Scientist: The target is a LexA family protein: MGHHKVDYLTDIQERVLACIREHIAEDGEAPTVAEISVGVGRSVGAVHYQLRELEAKHAIALEPRRARGIRLT

The starting minibinder is: PSLSEEEVREKAREALRKLTKMEGGQKAIAAFFNSMPGVKKADPEEYANLDLSEADIEDIVENAVNRWKRSKDPEEYERILRKLVAAAQ

Predicted structure:
């Protein structure tokens, strides 16, 4: 079985990642943190936490000085 | 001699629940997030006005426990947990 392993994502992390993917697919660029907050119904602070976790799990890359600095990996 | 997974989950959950209700608790939670080995530190302003639901708390606990279980230095995570618990007193 030649499956590549990925880190397990929590339910909230899956929703955040789906929000990012959908925004890029629809608008051609990454969402801001504020747009994710609205899209998943969580506070901006909670979204920042999830983005750092997703970065640590290698699901995204972050450019901290760019409003649309989230990149899919 | 080390804590069980169930003990770590319970202690972290209780501390986070208490801190979300406490004056100054968001600052302690932000410090906990920024102490996690392997996670890049966020600007403290990123964690301003944390409004954590029970689902957020369960997610945070799950991530912290998974890191602790995978760690080469579990004592570092136990120190981090003790600081969180102490802040919740």
């Amino acid at each position: 079985m030649g499956h590549h392993k990925v880190d397990y994502l929590t339910d909230i992390q899956e929703r955040v990642l789906a929000c990012i993917r959908e925004h890029i697919a629809e608008d051609g660029e990454a969402p801001t943190v504020a747009e994710i907050s609205v899209g998943v119904g969580r506070s901006v602070g909670a979204v920042h936490y999830q983005l750092r976790e997703l970065e640590a799990k290698h699901a995204i890359a972050l450019e901290p000085r760019r409003a649309r600095g989230i990149r899919l990996t | 001699p080390s804590l069980s997974e169930e003990e770590v989950r319970e202690k972290a959950r209780e501390a986070l629940r208490k801190l979300t209700k406490m004056e100054g608790g968001q600052k302690a939670i932000a410090a906990f997030f920024n102490s996690m080995p392997g996670v890049k530190k966020a600007d403290p302003e990123e964690y301003a006005n944390l409004d954590l639901s029970e689902a957020d708390i369960e997610d945070i606990v799950e991530n912290a426990v998974n890191r602790w279980k995978r760690s080469k230095d579990p004592e570092e995570y136990e120190r981090i947990l003790r600081k969180l618990v102490a802040a919740a007193q």

Every structure and every effect on binding we discuss is computed, not measured.

What does F33Y/E46D do to the binder?

Colleague: Computed binding goes down sharply. In binder helix 2, Phe33 rests against target Tyr49; Tyr33 keeps that contact and adds hydrogen bonds to the backbone of target Arg52 and Glu53. In the binder's loop, the shorter Asp46 loses Glu46's hydrogen bond to target His48 and salt bridge with Arg52. Either change could be responsible, and the starting design remains the running best.

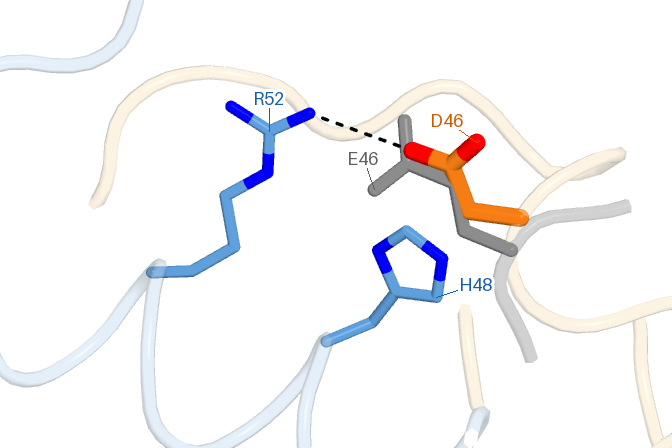
E46D beside target His48 and Arg52, with the old side chain gray, the new one orange and target residues blue. Dashes in these pictures mark polar contacts in a single prediction; some don't hold up in repeat predictions, and the text doesn't count them.

Scientist: What about Y47I/D56W, in the loop and helix 3?

Colleague: The calculation strongly disfavors it. Binder Tyr47 lies against target His48 and Tyr49, while binder Asp56 pairs with target Arg42. The variant cannot be placed reliably, perhaps because it gives up both the loop's aromatic ring and a complementary charge.

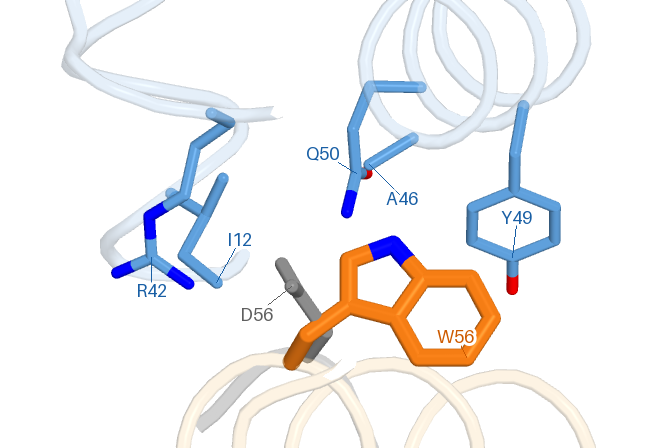
D56W overlaid on the earlier pose, with target Ile12, Arg42, Ala46, Tyr49 and Gln50.

Scientist: And K40H/N63V?

Colleague: That is expected to reduce affinity greatly. The binder's loop residue Lys40 forms a salt bridge with target Glu55, and its Asn63, in helix 3, hydrogen-bonds to target Tyr49 and Lys57. Histidine is mostly uncharged and valine's side chain cannot hydrogen-bond, which may explain why no dependable pose emerges.

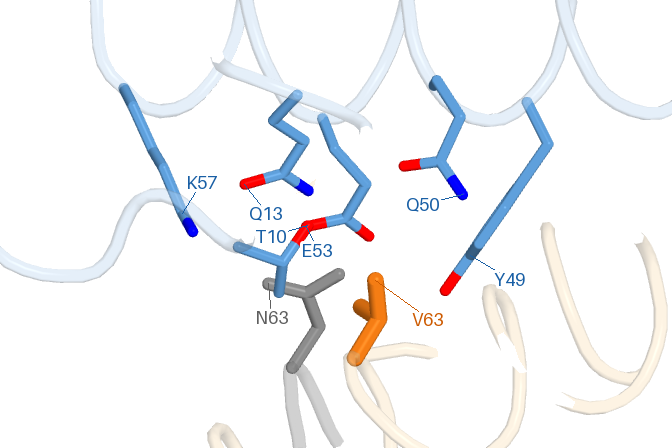
N63V among target Thr10, Gln13, Tyr49, Gln50, Glu53 and Lys57.

Scientist: How does I60V/N63F fare, with both changes in helix 3?

Colleague: The modelled interface deteriorates badly, and the binder sits differently. Its residue 60 leaves target Tyr49 for Ala34 and Val38, while its Phe63 meets target His23, Glu35 and Val38. Losing the asparagine's hydrogen bonds plausibly undermines the original arrangement, though the smaller valine may contribute.

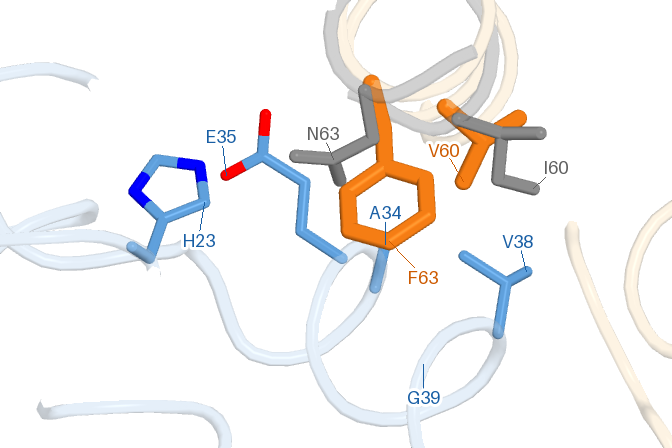
I60V/N63F with the old binder overlaid on the new pose, near target His23, Ala34, Glu35, Val38 and Gly39.

Scientist: What happens with D59Y/I60F?

Colleague: It is predicted to bind far more weakly. Binder Asp59 hydrogen-bonds to target Thr10 and Gln50, and binder Ile60 nestles against target Tyr49. Adjacent aromatic rings may be too bulky here, but the variant's placement is too uncertain to show that.

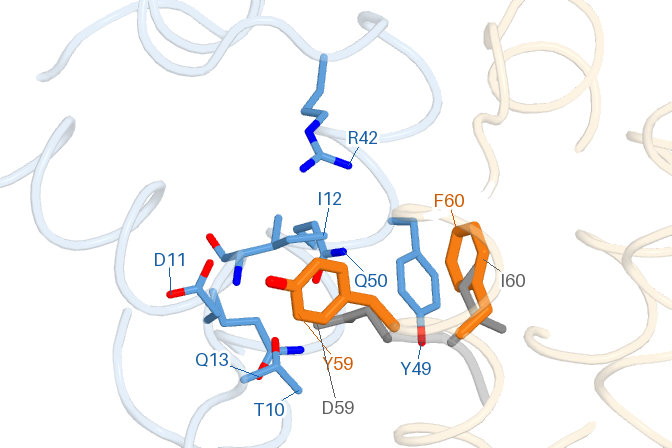
D59Y/I60F overlaid on the earlier pose, with target residues including Thr10, Ile12, Arg42, Tyr49 and Gln50.

Scientist: What about F33Q alone?

Colleague: Computed binding goes up, making this the running best. Binder Gln33 still leans on target Tyr49, and now hydrogen-bonds to its backbone and to target Glu53 while touching Arg52. The binder's Asn63 also gains a hydrogen bond to target Glu53, although some loop contacts with target His48 and Arg52 disappear. A neutral amide seems able to use the polar groups around the target's tyrosine.

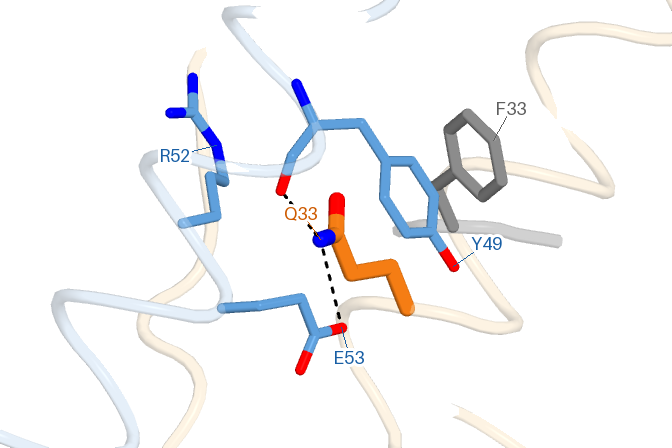
F33Q beside target Tyr49, Arg52 and Glu53.

Scientist: Building on that, what does D59Q/I60V do?

Colleague: It is heavily disfavored by the calculation, with no trustworthy pose. In the running best, binder Asp59 touches target Ile12 and forms a salt bridge with Arg42, while binder Ile60 meets target Tyr49. Removing the charge, trimming the hydrophobic side chain, or both could account for it.

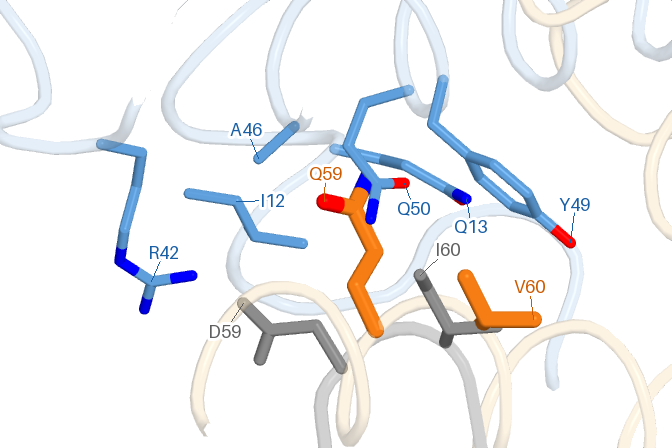
D59Q/I60V overlaid on the earlier pose, with target residues including Ile12, Arg42 and Tyr49.

Scientist: And W68Y/R70H, further along helix 3?

Colleague: The modelled interface improves, and both changes join the running best. Binder residue 68 has no lasting target contact in either form. Binder His70 stays against target Tyr8, but lacks Arg70's hydrogen bond to it and salt bridge with target Asp7. Elsewhere, the binder's Ala55 meets target Arg42 and its Asn66 hydrogen-bonds to target Lys57, while its Asp56 loses the salt bridge with Arg42. These mixed shifts don't clearly explain the gain.

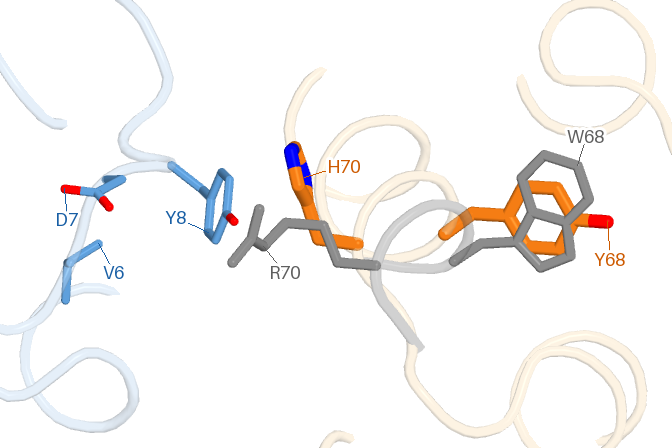
W68Y/R70H with target Val6, Asp7 and Tyr8.

Scientist: How about F32L/Q33E in helix 2?

Colleague: Predicted affinity falls steeply. Binder Phe32 only grazes target Tyr49, and Leu32 has no persistent contact. Binder Glu33 hardly reaches that tyrosine and loses Gln33's hydrogen bonds to target Tyr49, Arg52 and Glu53. An acid may be unwelcome near Glu53, though the leucine's effect isn't separated.

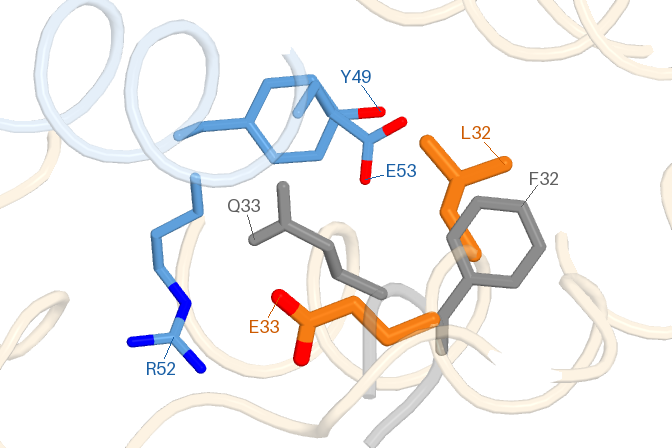
F32L/Q33E with target Tyr49, Arg52 and Glu53.

Scientist: What does Q33E/E46D give?

Colleague: Another large drop in computed binding. Binder Glu33 touches target Tyr49 but sits near the negative charge of target Glu53, formerly a hydrogen-bond partner. Binder residue 46 trades contact with target His48 for a salt bridge with Arg52. Repulsion would fit both Glu33 variants, but neither isolates it.

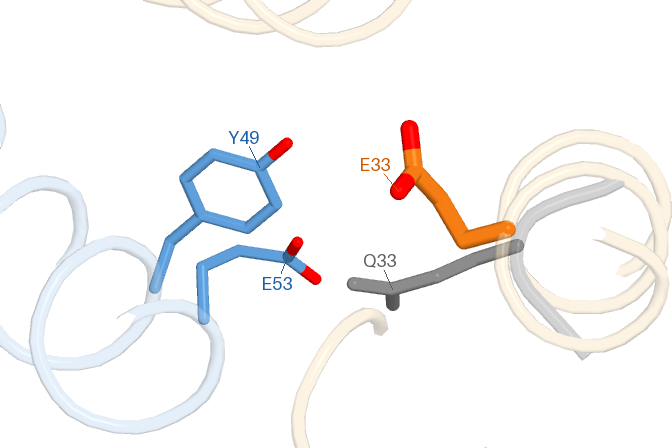
Q33E with the old binder overlaid on the new pose, beside target Tyr49 and Glu53.

Scientist: And A42P/D43E in the loop?

Colleague: Computed binding is essentially unchanged, so the running best stands. Binder Pro42 only brushes target Arg52, where Ala42 sits snugly. Binder Glu43, unlike Asp43, reaches target Pro64 and forms a salt bridge with Arg65. That gain may be offset by losses, including hydrogen bonds from binder Gln33.

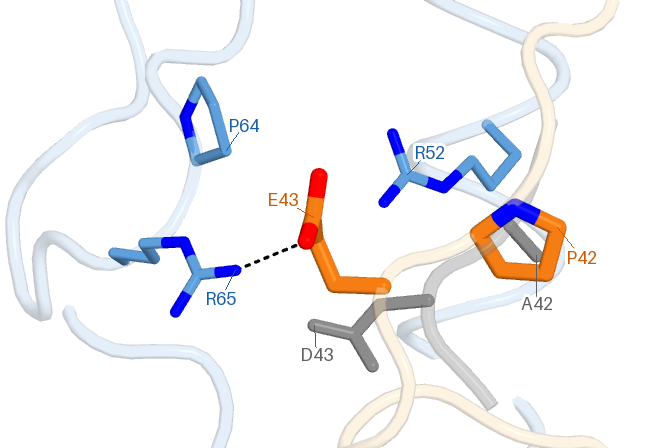
A42P/D43E with target Arg52, Pro64 and Arg65.

Scientist: What about N63Y by itself?

Colleague: It is expected to reduce affinity severely. Binder Asn63 now hydrogen-bonds to target Gln13, Glu53 and Lys57. A tyrosine ring probably cannot fit where that compact amide does, and the variant finds no convincing position on the target.

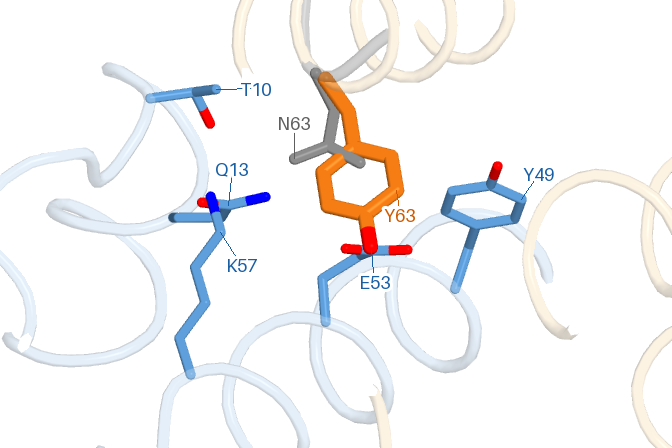
N63Y overlaid on the earlier pose, with target Thr10, Gln13, Tyr49, Glu53 and Lys57.

Scientist: And D56Q by itself?

Colleague: Much weaker binding is predicted, and the pose becomes uncertain. Binder Asp56 hydrogen-bonds to target Ser43 and touches Ala46. Glutamine can hydrogen-bond too, so aspartate's short reach or negative charge is probably what suits this spot.

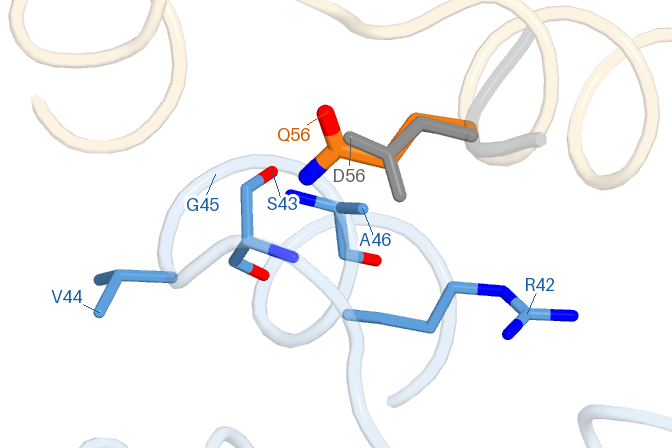
D56Q overlaid on the earlier pose, with target Arg42, Ser43, Val44, Gly45 and Ala46.

Scientist: How does V39W/N63Q do?

Colleague: The calculation disfavors it by a wide margin and cannot place it with confidence. Binder Val39, in the loop, skims target Arg52, Glu53 and Ala56, where tryptophan might be crowded. Binder Gln63 retains an amide, but its extra length could misalign the bonds to target Gln13, Glu53 and Lys57.

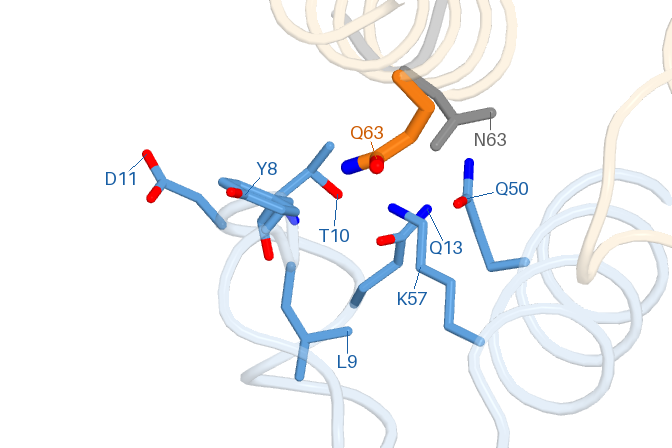
N63Q overlaid on the earlier pose, with target residues including Thr10, Gln13, Gln50 and Lys57.

Scientist: What happens with Q33F/D43N?

Colleague: This variant is predicted to bind more tightly and becomes the running best. The restored binder Phe33 keeps contact with target Tyr49 but gives up glutamine's hydrogen bonds. Binder Asn43 lightly touches target Arg52, where Asp43 has no stable contact. The binder's Tyr47 also settles against target His48 and Tyr49, and its Asp56 gains a bond to the backbone of target Ser43, while its Ala42 leaves target Arg52. Since F33Q alone is favored in the starting design, the gain may reflect Asn43 or the altered background.

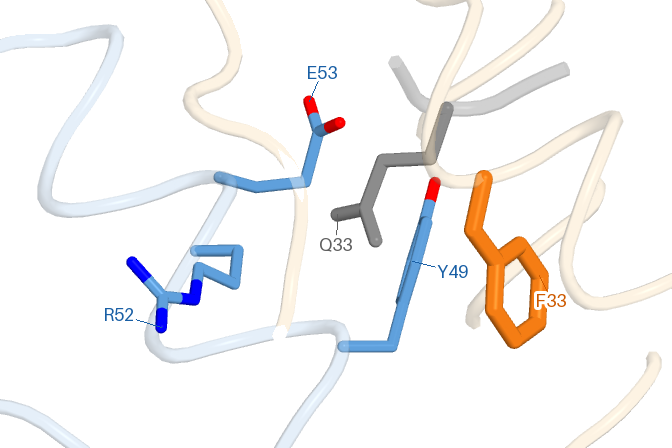
Q33F beside target Tyr49, Arg52 and Glu53.

Scientist: From there, what about F33V/E46G?

Colleague: The modelled interface deteriorates markedly. Binder Val33 still touches target Tyr49, but binder Gly46 loses the glutamate's contact with target His48 and salt bridge with Arg52. The binder's Tyr47 shifts from target His48 to Arg52, and its Leu52 leaves target Ala46. Glycine may loosen the loop, although the smaller valine could also matter.

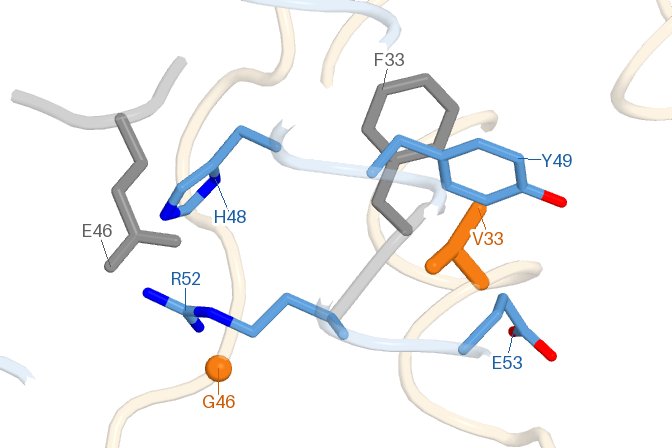
F33V/E46G with target His48, Tyr49, Arg52 and Glu53.

Scientist: And A55W/N63Y in helix 3?

Colleague: Computed binding plunges, leaving no reliable pose. Binder Ala55 lies against target Arg42, and binder Asn63 hydrogen-bonds to target Gln13, Tyr49, Glu53 and Lys57. N63Y is already strongly disfavored alone, so this says little about the tryptophan.

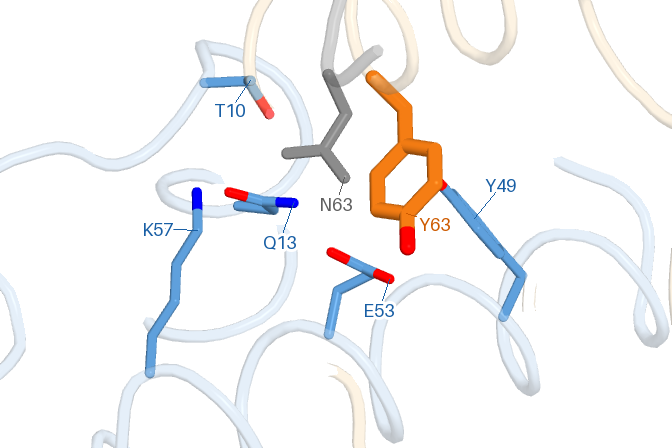
N63Y superimposed on the earlier pose, among target Thr10, Gln13, Tyr49, Glu53 and Lys57.

Scientist: What does F33M/A55P do?

Colleague: Predicted affinity holds about level, and neither change is kept. Binder Met33 takes over the contact with target Tyr49, and binder Pro55 preserves the one with target Arg42. Both appear to be adequate nonpolar substitutes, even though binder Glu62 now approaches the like charge of target Asp11.

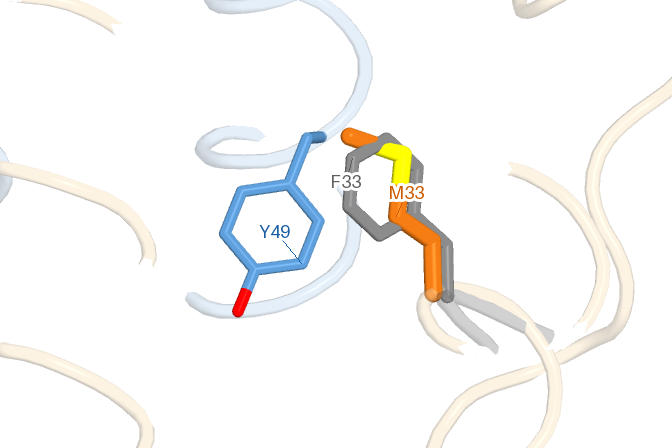
F33M beside target Tyr49.

Scientist: Which design is best overall?

Colleague: The one carrying D43N/W68Y/R70H, with position 33 back to phenylalanine. It is predicted to bind far more tightly than the start, with a confidently modelled interface. Its sequence is: PSLSEEEVREKAREALRKLTKMEGGQKAIAAFFNSMPGVKKANPEEYANLDLSEADIEDIVENAVNRYKHSKDPEEYERILRKLVAAAQ

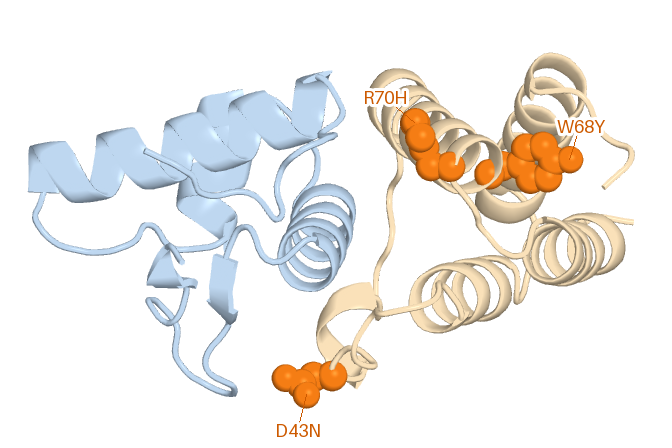
The whole final complex, with the target pale blue, the binder pale orange and side chains that differ from the start as orange spheres.

Scientist: So what does this target want from a binder?

Colleague: The predictions favor short polar side chains along binder helix 3. The clearest cases, each supported by a single change, are Asn63, which bonds to target Gln13, Tyr49, Glu53 and Lys57, and Asp56, which bonds to target Ser43. Around target Tyr49, they favor hydrophobic contact from binder Phe33, Tyr47 and Ile60, though position 33 also accommodates glutamine or methionine.

The favored design matches charges too, pairing binder Lys40, Glu46, Asp59 and Arg67 with target Glu55, Arg52, Arg42 and Glu53, respectively. Its Leu50 and Leu52 cover target Gly45 and Ala46, and its Asn66 and His70 rest on target Tyr8. Binder Asn43, Tyr68 and His70 belong to favored variants, but none earns individual credit.

The predictions argue against tyrosine at binder position 63 and glutamine at 56. Less directly, since the changes come in pairs, they also caution against other replacements for Asn63, an acid at 33, shortening Glu46, and disturbing Asp59 and Ile60.